# Substitutions in a minibinder against tRNA-specific adenosine deaminase

The surface of tRNA-specific adenosine deaminase covered by this 65-residue, three-helix binder was made of helices and their adjoining loops, with a mix of nonpolar, polar and charged side chains.

Target sequence: MDHNRWMREAIIEAEKAQLKKEVPIGAVIVHNGEVIGRGHNLRETSLDPTSHAEMMAIREASERLEAWRLLECSLYVTLEPCPMCAGAIVQSRIPQVIYGTADPKAGCAGTLMNLLQEERFNHQVEVISGVLEEECSSLLTNFFRGLRHEKKRLSE

Starting binder: DDEPTPEERRRIRRIYRRFGMVDAMGYEFYLMMKRIKERGELTSPAAREIWRQAQAFVRRLEAAQ

The two are predicted to dock like this:
């Protein structure tokens, strides 16, 4: 239960997105004390979940385990999952999700709804929030502040 | 019933082959939301927005075929 250690791995992935000038969201999947999947944002379009950090991590972990079901895995993600990512997490049968900061616009692990605990679904996911929350939030805040400064500089 | 029909299972397999496992999982989520919608249980603004996003996802898959 060293959630800080694994969230730091997700933050490293978020920093890779930042270096590519993408929104700094990162995710890792841990199985038996080992990171088996990593992902970070690869696209700027806000509503395309196929490029989200969680989805990249799930794809890699599934390939490593040669399985559609990611049993006994924990997903660490710096930003609360959006609806489509939350749905995919449920379908992958991941038993535990840990996230850093809430997403007030799209978060579906407790903010807008909790799809990870939706009783009508065939699987429910344990949710832990707020792990390294300020660090995860600062990545996003600093990224968008930087975009505003760059936009202002170029328009001058 | 919440289980995919044989037709839906064939569609999931086609999406998996064409687009990969992650998109297939997204389609499975769409089917779960569709069942909730068919039961008339999308009663909050958040639930309606989530349904809209699931529909938009499927439209993107259809356009890519």

All structures and binding effects were predicted from modelled interfaces, and none was measured. The starting binder, the first running best, could not be placed reliably on the target. Substitutions were carried forward only where stated.

## Round 1: Ile50 to Ala

Predicted binding worsened with Ile50 to Ala. The substitution trimmed a nonpolar side chain in binder helix 3, but neither version had a dependable pose, so contacts could not explain the loss.

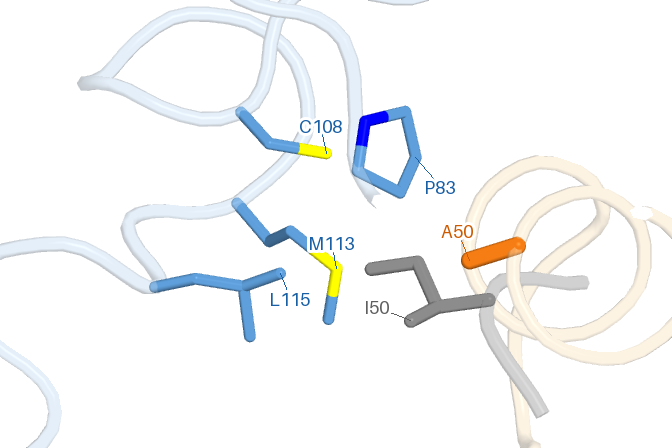
Ile50 to Ala, with the old side chain gray, the new one orange, and target Pro83, Cys108, Met113 and Leu115 blue. These views use one predicted model apiece and draw its polar contacts as dashes; some don't hold up in repeat predictions, and the text doesn't count them.

## Round 2: Val22 to Tyr and Phe29 to Val

Together, Val22 to Tyr and Phe29 to Val lowered predicted affinity. The binder's placement remained uncertain, and neither helix 2 substitution could be blamed alone.

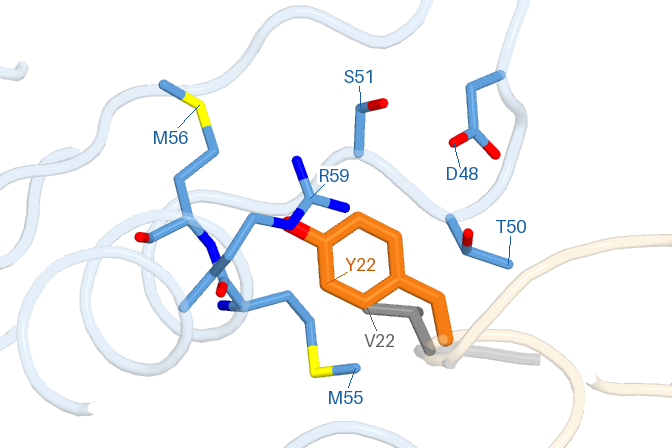
Val22 to Tyr near target Thr50, Met55 and Arg59, with the old binder overlaid on the new pose.

## Round 3: Met25 to Leu

Modelling flagged Met25 to Leu as probably tighter than the running best. The binder now had a credible pose, with Leu25 in helix 2 against target Trp68, Ala88, Gln91 and Ser92. Branched and less flexible than methionine, leucine may have fitted this patch more snugly. It was carried forward.

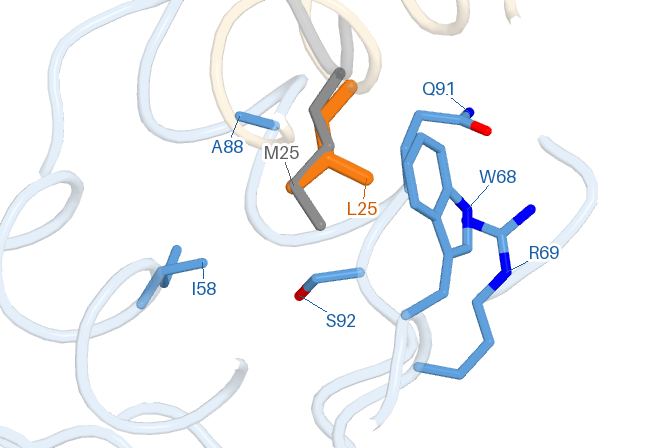
Met25 to Leu near target Trp68, Ala88, Gln91 and Ser92.

## Round 4: Gly26 to Leu

With Gly26 to Leu in place, the binder was predicted to outbind the running best. Glycine had only grazed target Met84, whereas leucine rested against target Met55, Met84 and Ala88, plausibly filling a nonpolar gap while steadying helix 2. Binder Gln53 also reached target Met84, and binder Met32 shifted from target Asn122 to Gln91. Leu26 joined Leu25 in the running best.

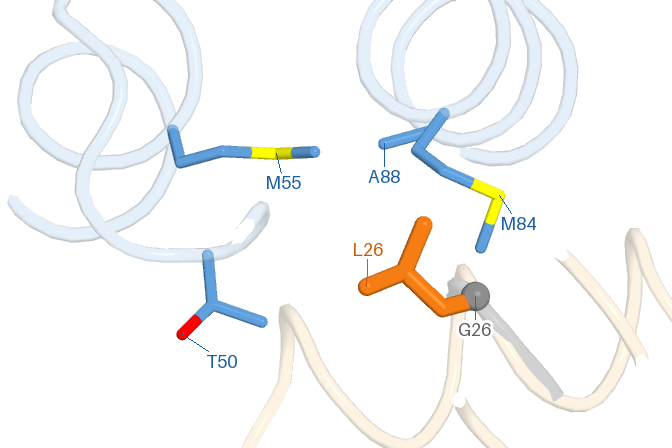
Gly26 to Leu near target Met55, Met84 and Ala88.

## Round 5: Phe29 to Asn

For Phe29 to Asn, the computed verdict was a severely impaired binder. The helix 2 ring had lain against target Met84, Gly87, Leu115 and Phe121. With small, polar asparagine, no reliable pose remained, suggesting that the ring had been a hydrophobic anchor.

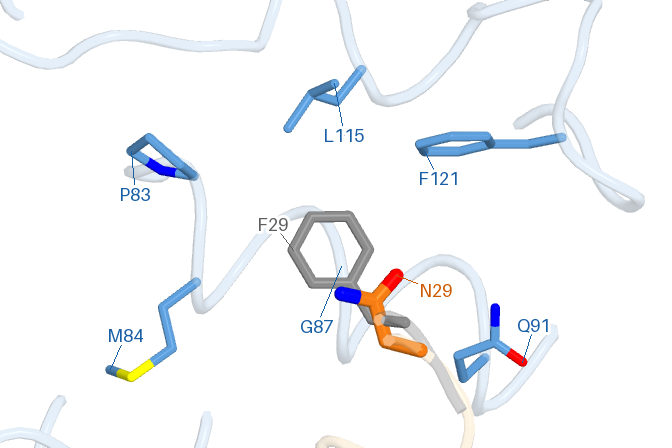
Phe29 to Asn near target Met84, Gly87, Leu115 and Phe121.

## Round 6: Met21 to Trp

Modelled binding weakened with Met21 to Trp. In helix 2, methionine had touched target Ile58, Ser62 and Trp68. Tryptophan traded Ile58 for target Glu66 and Ala67, and binder Phe29 lost target Leu115. The rigid ring perhaps could not follow methionine's path.

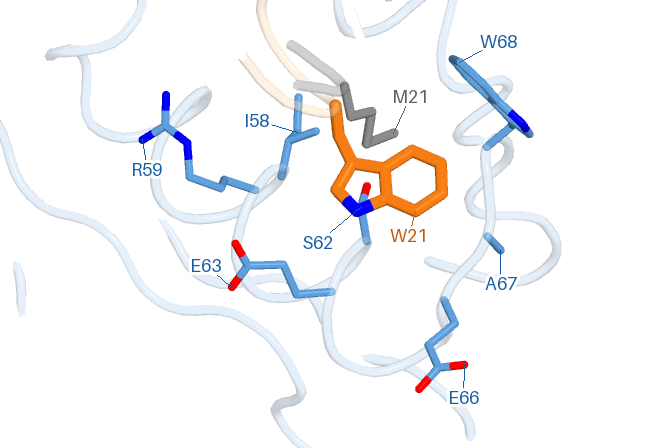
Met21 to Trp near target Ile58, Ser62, Glu66 and Trp68.

## Round 7: Leu26 to Asn

Leu26 to Asn reduced expected affinity. Asparagine kept target Met84 but lost Met55 and Ala88, and binder Gln53 left target Met84. Like the glycine comparison, this suggested that the position benefited from nonpolar bulk.

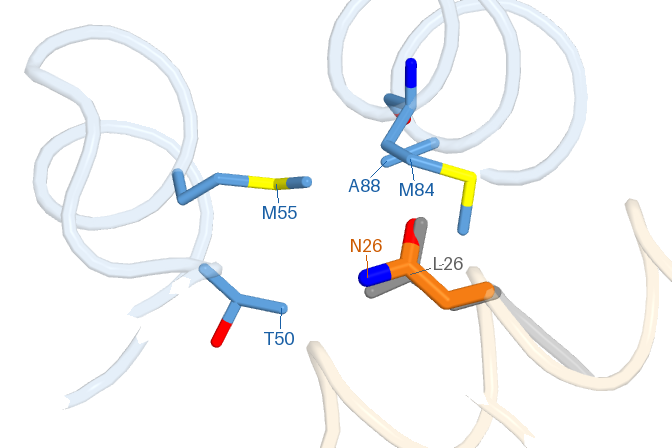
Leu26 to Asn near target Met55, Met84 and Ala88.

## Round 8: Ile36 to Glu

The prediction flagged Ile36 to Glu as probably far looser than the running best. This helix 2 isoleucine had leaned on target Arg120 and Phe121. Glutamate formed a salt bridge to Arg120 but lost Phe121, as did binder Met33. The charge pair apparently could not repay the lost hydrophobic packing.

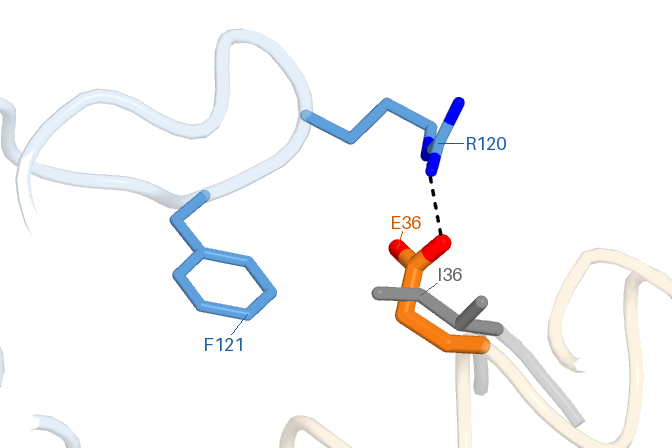
Ile36 to Glu near target Arg120 and Phe121.

## Round 9: Ala24 to Ile

With Ala24 to Ile, the modelled binder appeared to fall far below the running best. Alanine in helix 2 had sat against target Trp68, while isoleucine found no lasting contact. The space beside that ring may have been too tight for a branched side chain.

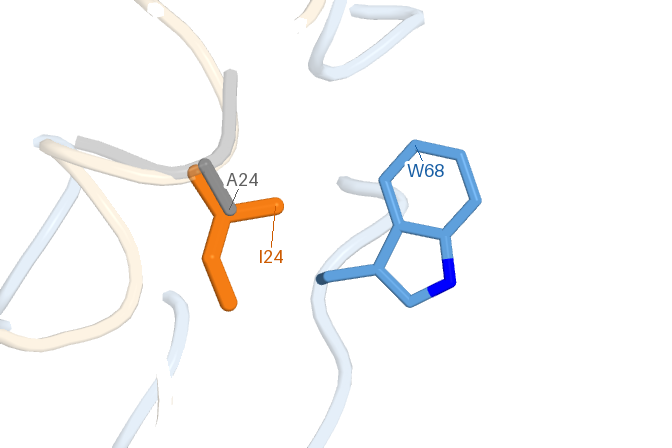
Ala24 to Ile near target Trp68.

## Round 10: Glu28 to Trp

The predicted verdict on Glu28 to Trp was a much poorer binder. From helix 2, glutamate had formed a salt bridge with target Arg69 and touched target Gln91. Tryptophan left the pose unresolved, possibly because it removed the complementary charge.

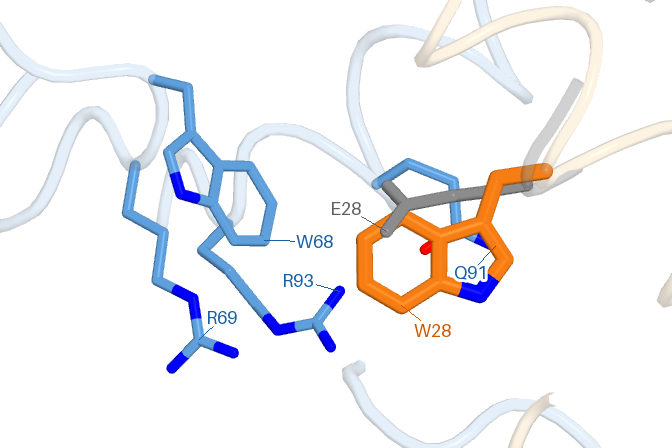
Glu28 to Trp near target Trp68, Arg69 and Gln91.

## Round 11: Arg60 to Tyr

Computed binding deteriorated sharply with Arg60 to Tyr. Both side chains met target Pro49 from helix 3. A positive charge was removed, but the contacts did not explain the drop.

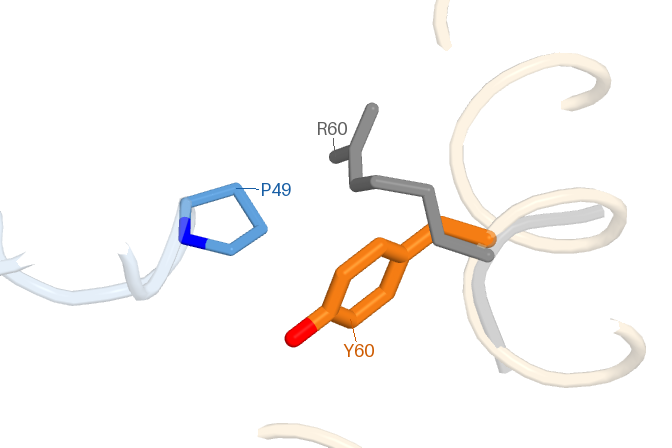
Arg60 to Tyr near target Pro49.

## Round 12: Ile36 to Gln

Ile36 to Gln greatly lowered predicted affinity. Glutamine kept target Phe121 but lost Arg120. Despite gains elsewhere, binder Leu26, Phe29 and Met32 lost target Met55, Leu115 and Gln91, respectively. Both charged and neutral polar replacements had now fared badly, pointing to a preference for a nonpolar side chain.

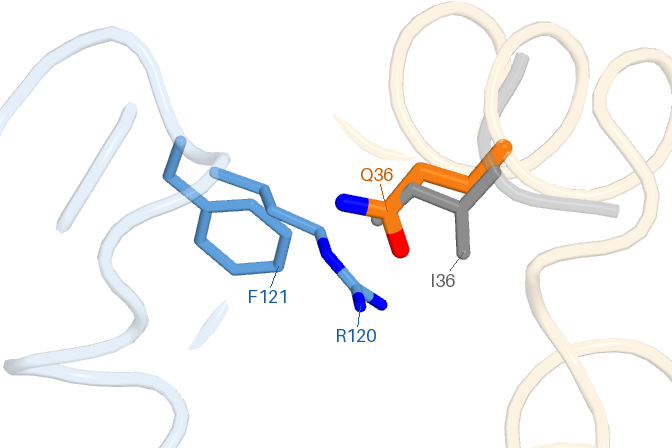
Ile36 to Gln near target Arg120 and Phe121.

## Round 13: Ile50 to Leu

Modelling marked Ile50 to Leu as probably much looser than the running best. Isoleucine had contacted target Pro83, Met113 and Leu115. Leucine lost Met113, as did binder Ala46, and binder Phe29 lost target Leu115. Since the two side chains are isomers, branching probably mattered.

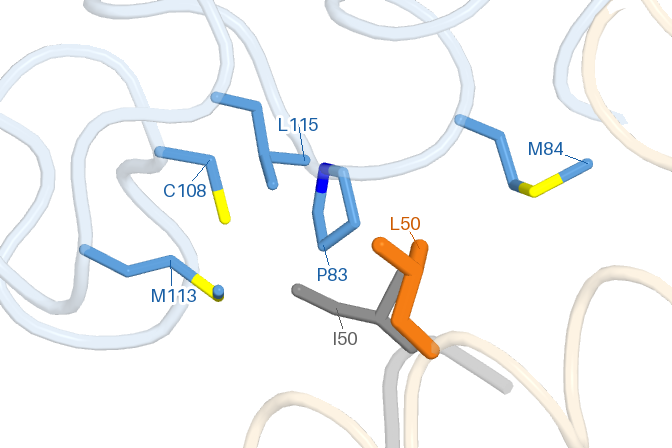
Ile50 to Leu near target Pro83, Met113 and Leu115.

## Round 14: Met32 to Leu

With Met32 to Leu in place, the binder was predicted to roughly match the running best. Either side chain reached target Gln91 and Phe121 from helix 2. New hydrogen bonds, from binder Glu28 to target Gln91 and binder Arg60 to the target Leu47 backbone, brought no evident benefit. Met32 stayed.

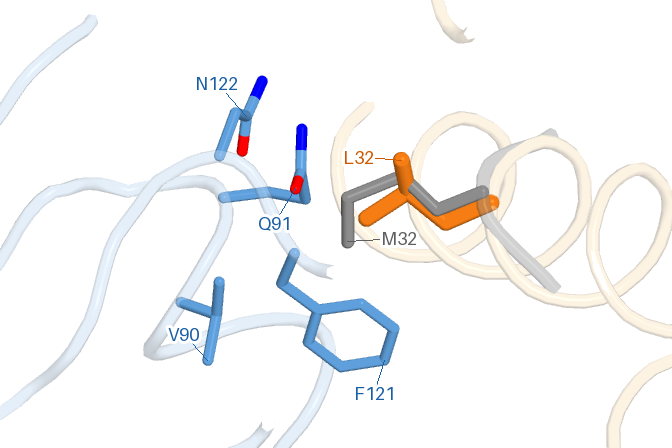
Met32 to Leu near target Gln91 and Phe121.

## Round 15: Glu7 to Ala and Glu28 to Ala

For Glu7 to Ala with Glu28 to Ala, the computed verdict was a greatly weakened binder. Position 7, in helix 1, had no stable contact either way. Ala28 kept target Gln91 but lost the salt bridge to target Arg69, and binder Met21, Phe29 and Met32 shed contacts. The missing bridge was a plausible cause, though not isolated.

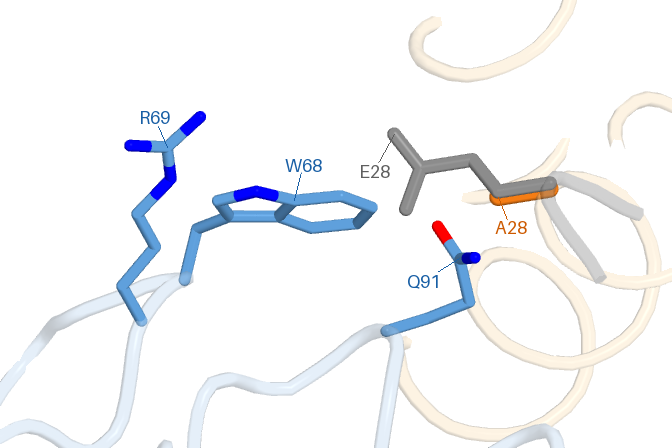
Glu28 to Ala near target Trp68, Arg69 and Gln91.

## Round 16: Tyr16 to Val and Phe57 to Met

Predicted binding declined with Tyr16 to Val and Phe57 to Met. In helix 1, valine reached target Trp68, where tyrosine had made no lasting contact. In helix 3, methionine lost phenylalanine's contact with target Met84, while in helix 2 Leu26 lost target Ala88. The losses may have outweighed the gain, but the substitutions' effects could not be separated.

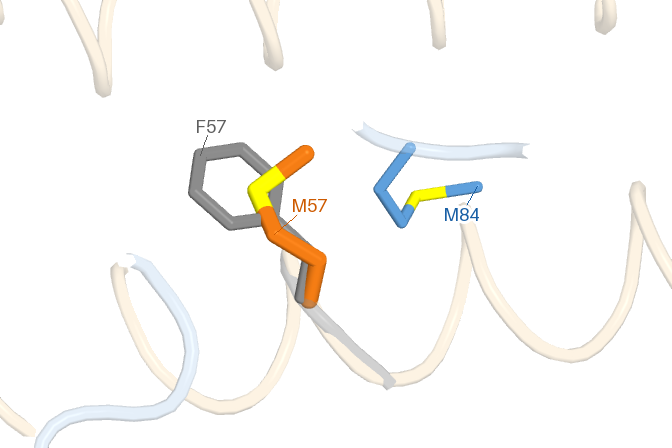
Phe57 to Met near target Met84.

## Round 17: Glu28 to Phe and Ile50 to Val

Glu28 to Phe with Ile50 to Val cut expected affinity steeply and left no trustworthy pose. The pair removed the charge facing target Arg69 and shortened the side chain against target Pro83, Met113 and Leu115. Either or both could have been responsible.

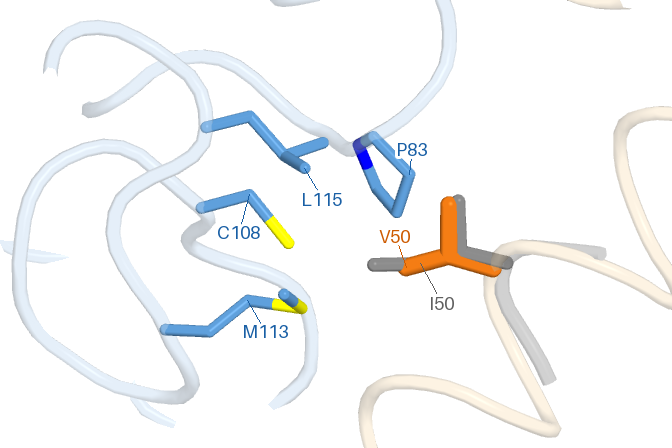
Ile50 to Val near target Pro83, Met113 and Leu115.

## Round 18: Asp2 to Asn and Tyr16 to Arg

The prediction flagged Asp2 to Asn with Tyr16 to Arg as probably tighter than the running best. Neither original residue had consistently touched the target. Asn2, in a binder loop, hydrogen-bonded to the target Arg120 backbone, and binder Arg16 lay against target Trp68, as arginine often does with aromatic rings. Binder Ala54 gained target Met84, while binder Leu26 lost target Met55. Both substitutions were kept, though neither could be credited alone.

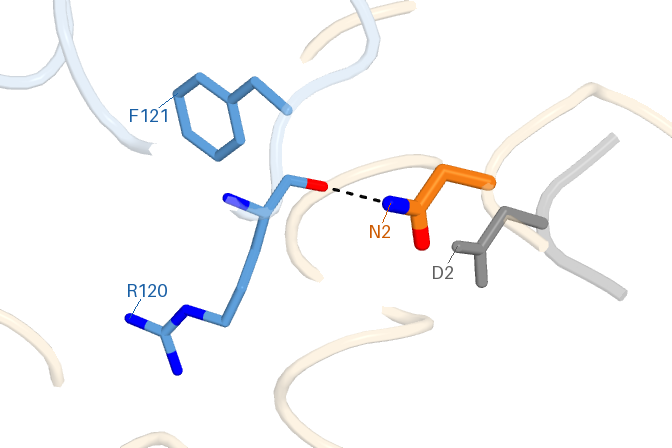
Asp2 to Asn near target Arg120 and Phe121.

## Met25 to Leu, Gly26 to Leu, Asp2 to Asn and Tyr16 to Arg

The overall best design carried these four substitutions. It had a confidently modelled interface and was predicted to bind far better than the start.

Final binder: DNEPTPEERRRIRRIRRRFGMVDALLYEFYLMMKRIKERGELTSPAAREIWRQAQAFVRRLEAAQ

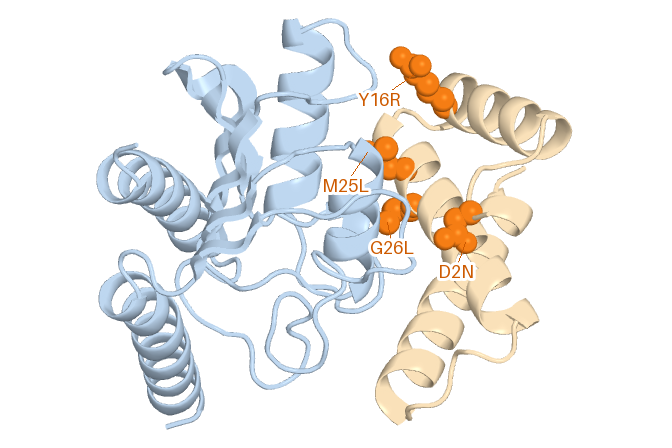
The final complex, with the target pale blue, the binder pale orange and the side chains changed from the start as orange spheres.

## What this target wanted from a binder

The predictions favored a nonpolar face on binder helix 2: Leu25 at target Trp68 and Ala88, Leu26 and aromatic Phe29 at target Met84, and Ile36 at target Arg120 and Phe121. Near target Trp68, they preferred flexible Met21 and small Ala24 on the binder, with acidic Glu28 pairing with target Arg69. Binder position 32 accepted methionine or leucine.

On helix 3, they favored the shape of Ile50 against target Pro83 and Leu115 and, for unclear reasons, Arg60 over tyrosine. Support for binder Asn2, Arg16 and Phe57 came only from paired substitutions.

The predictions argued against polar side chains at binder positions 26, 29 and 36, added bulk at 21 and 24, and removal of the charge at 28. A new salt bridge did not appear to make up for lost nonpolar packing.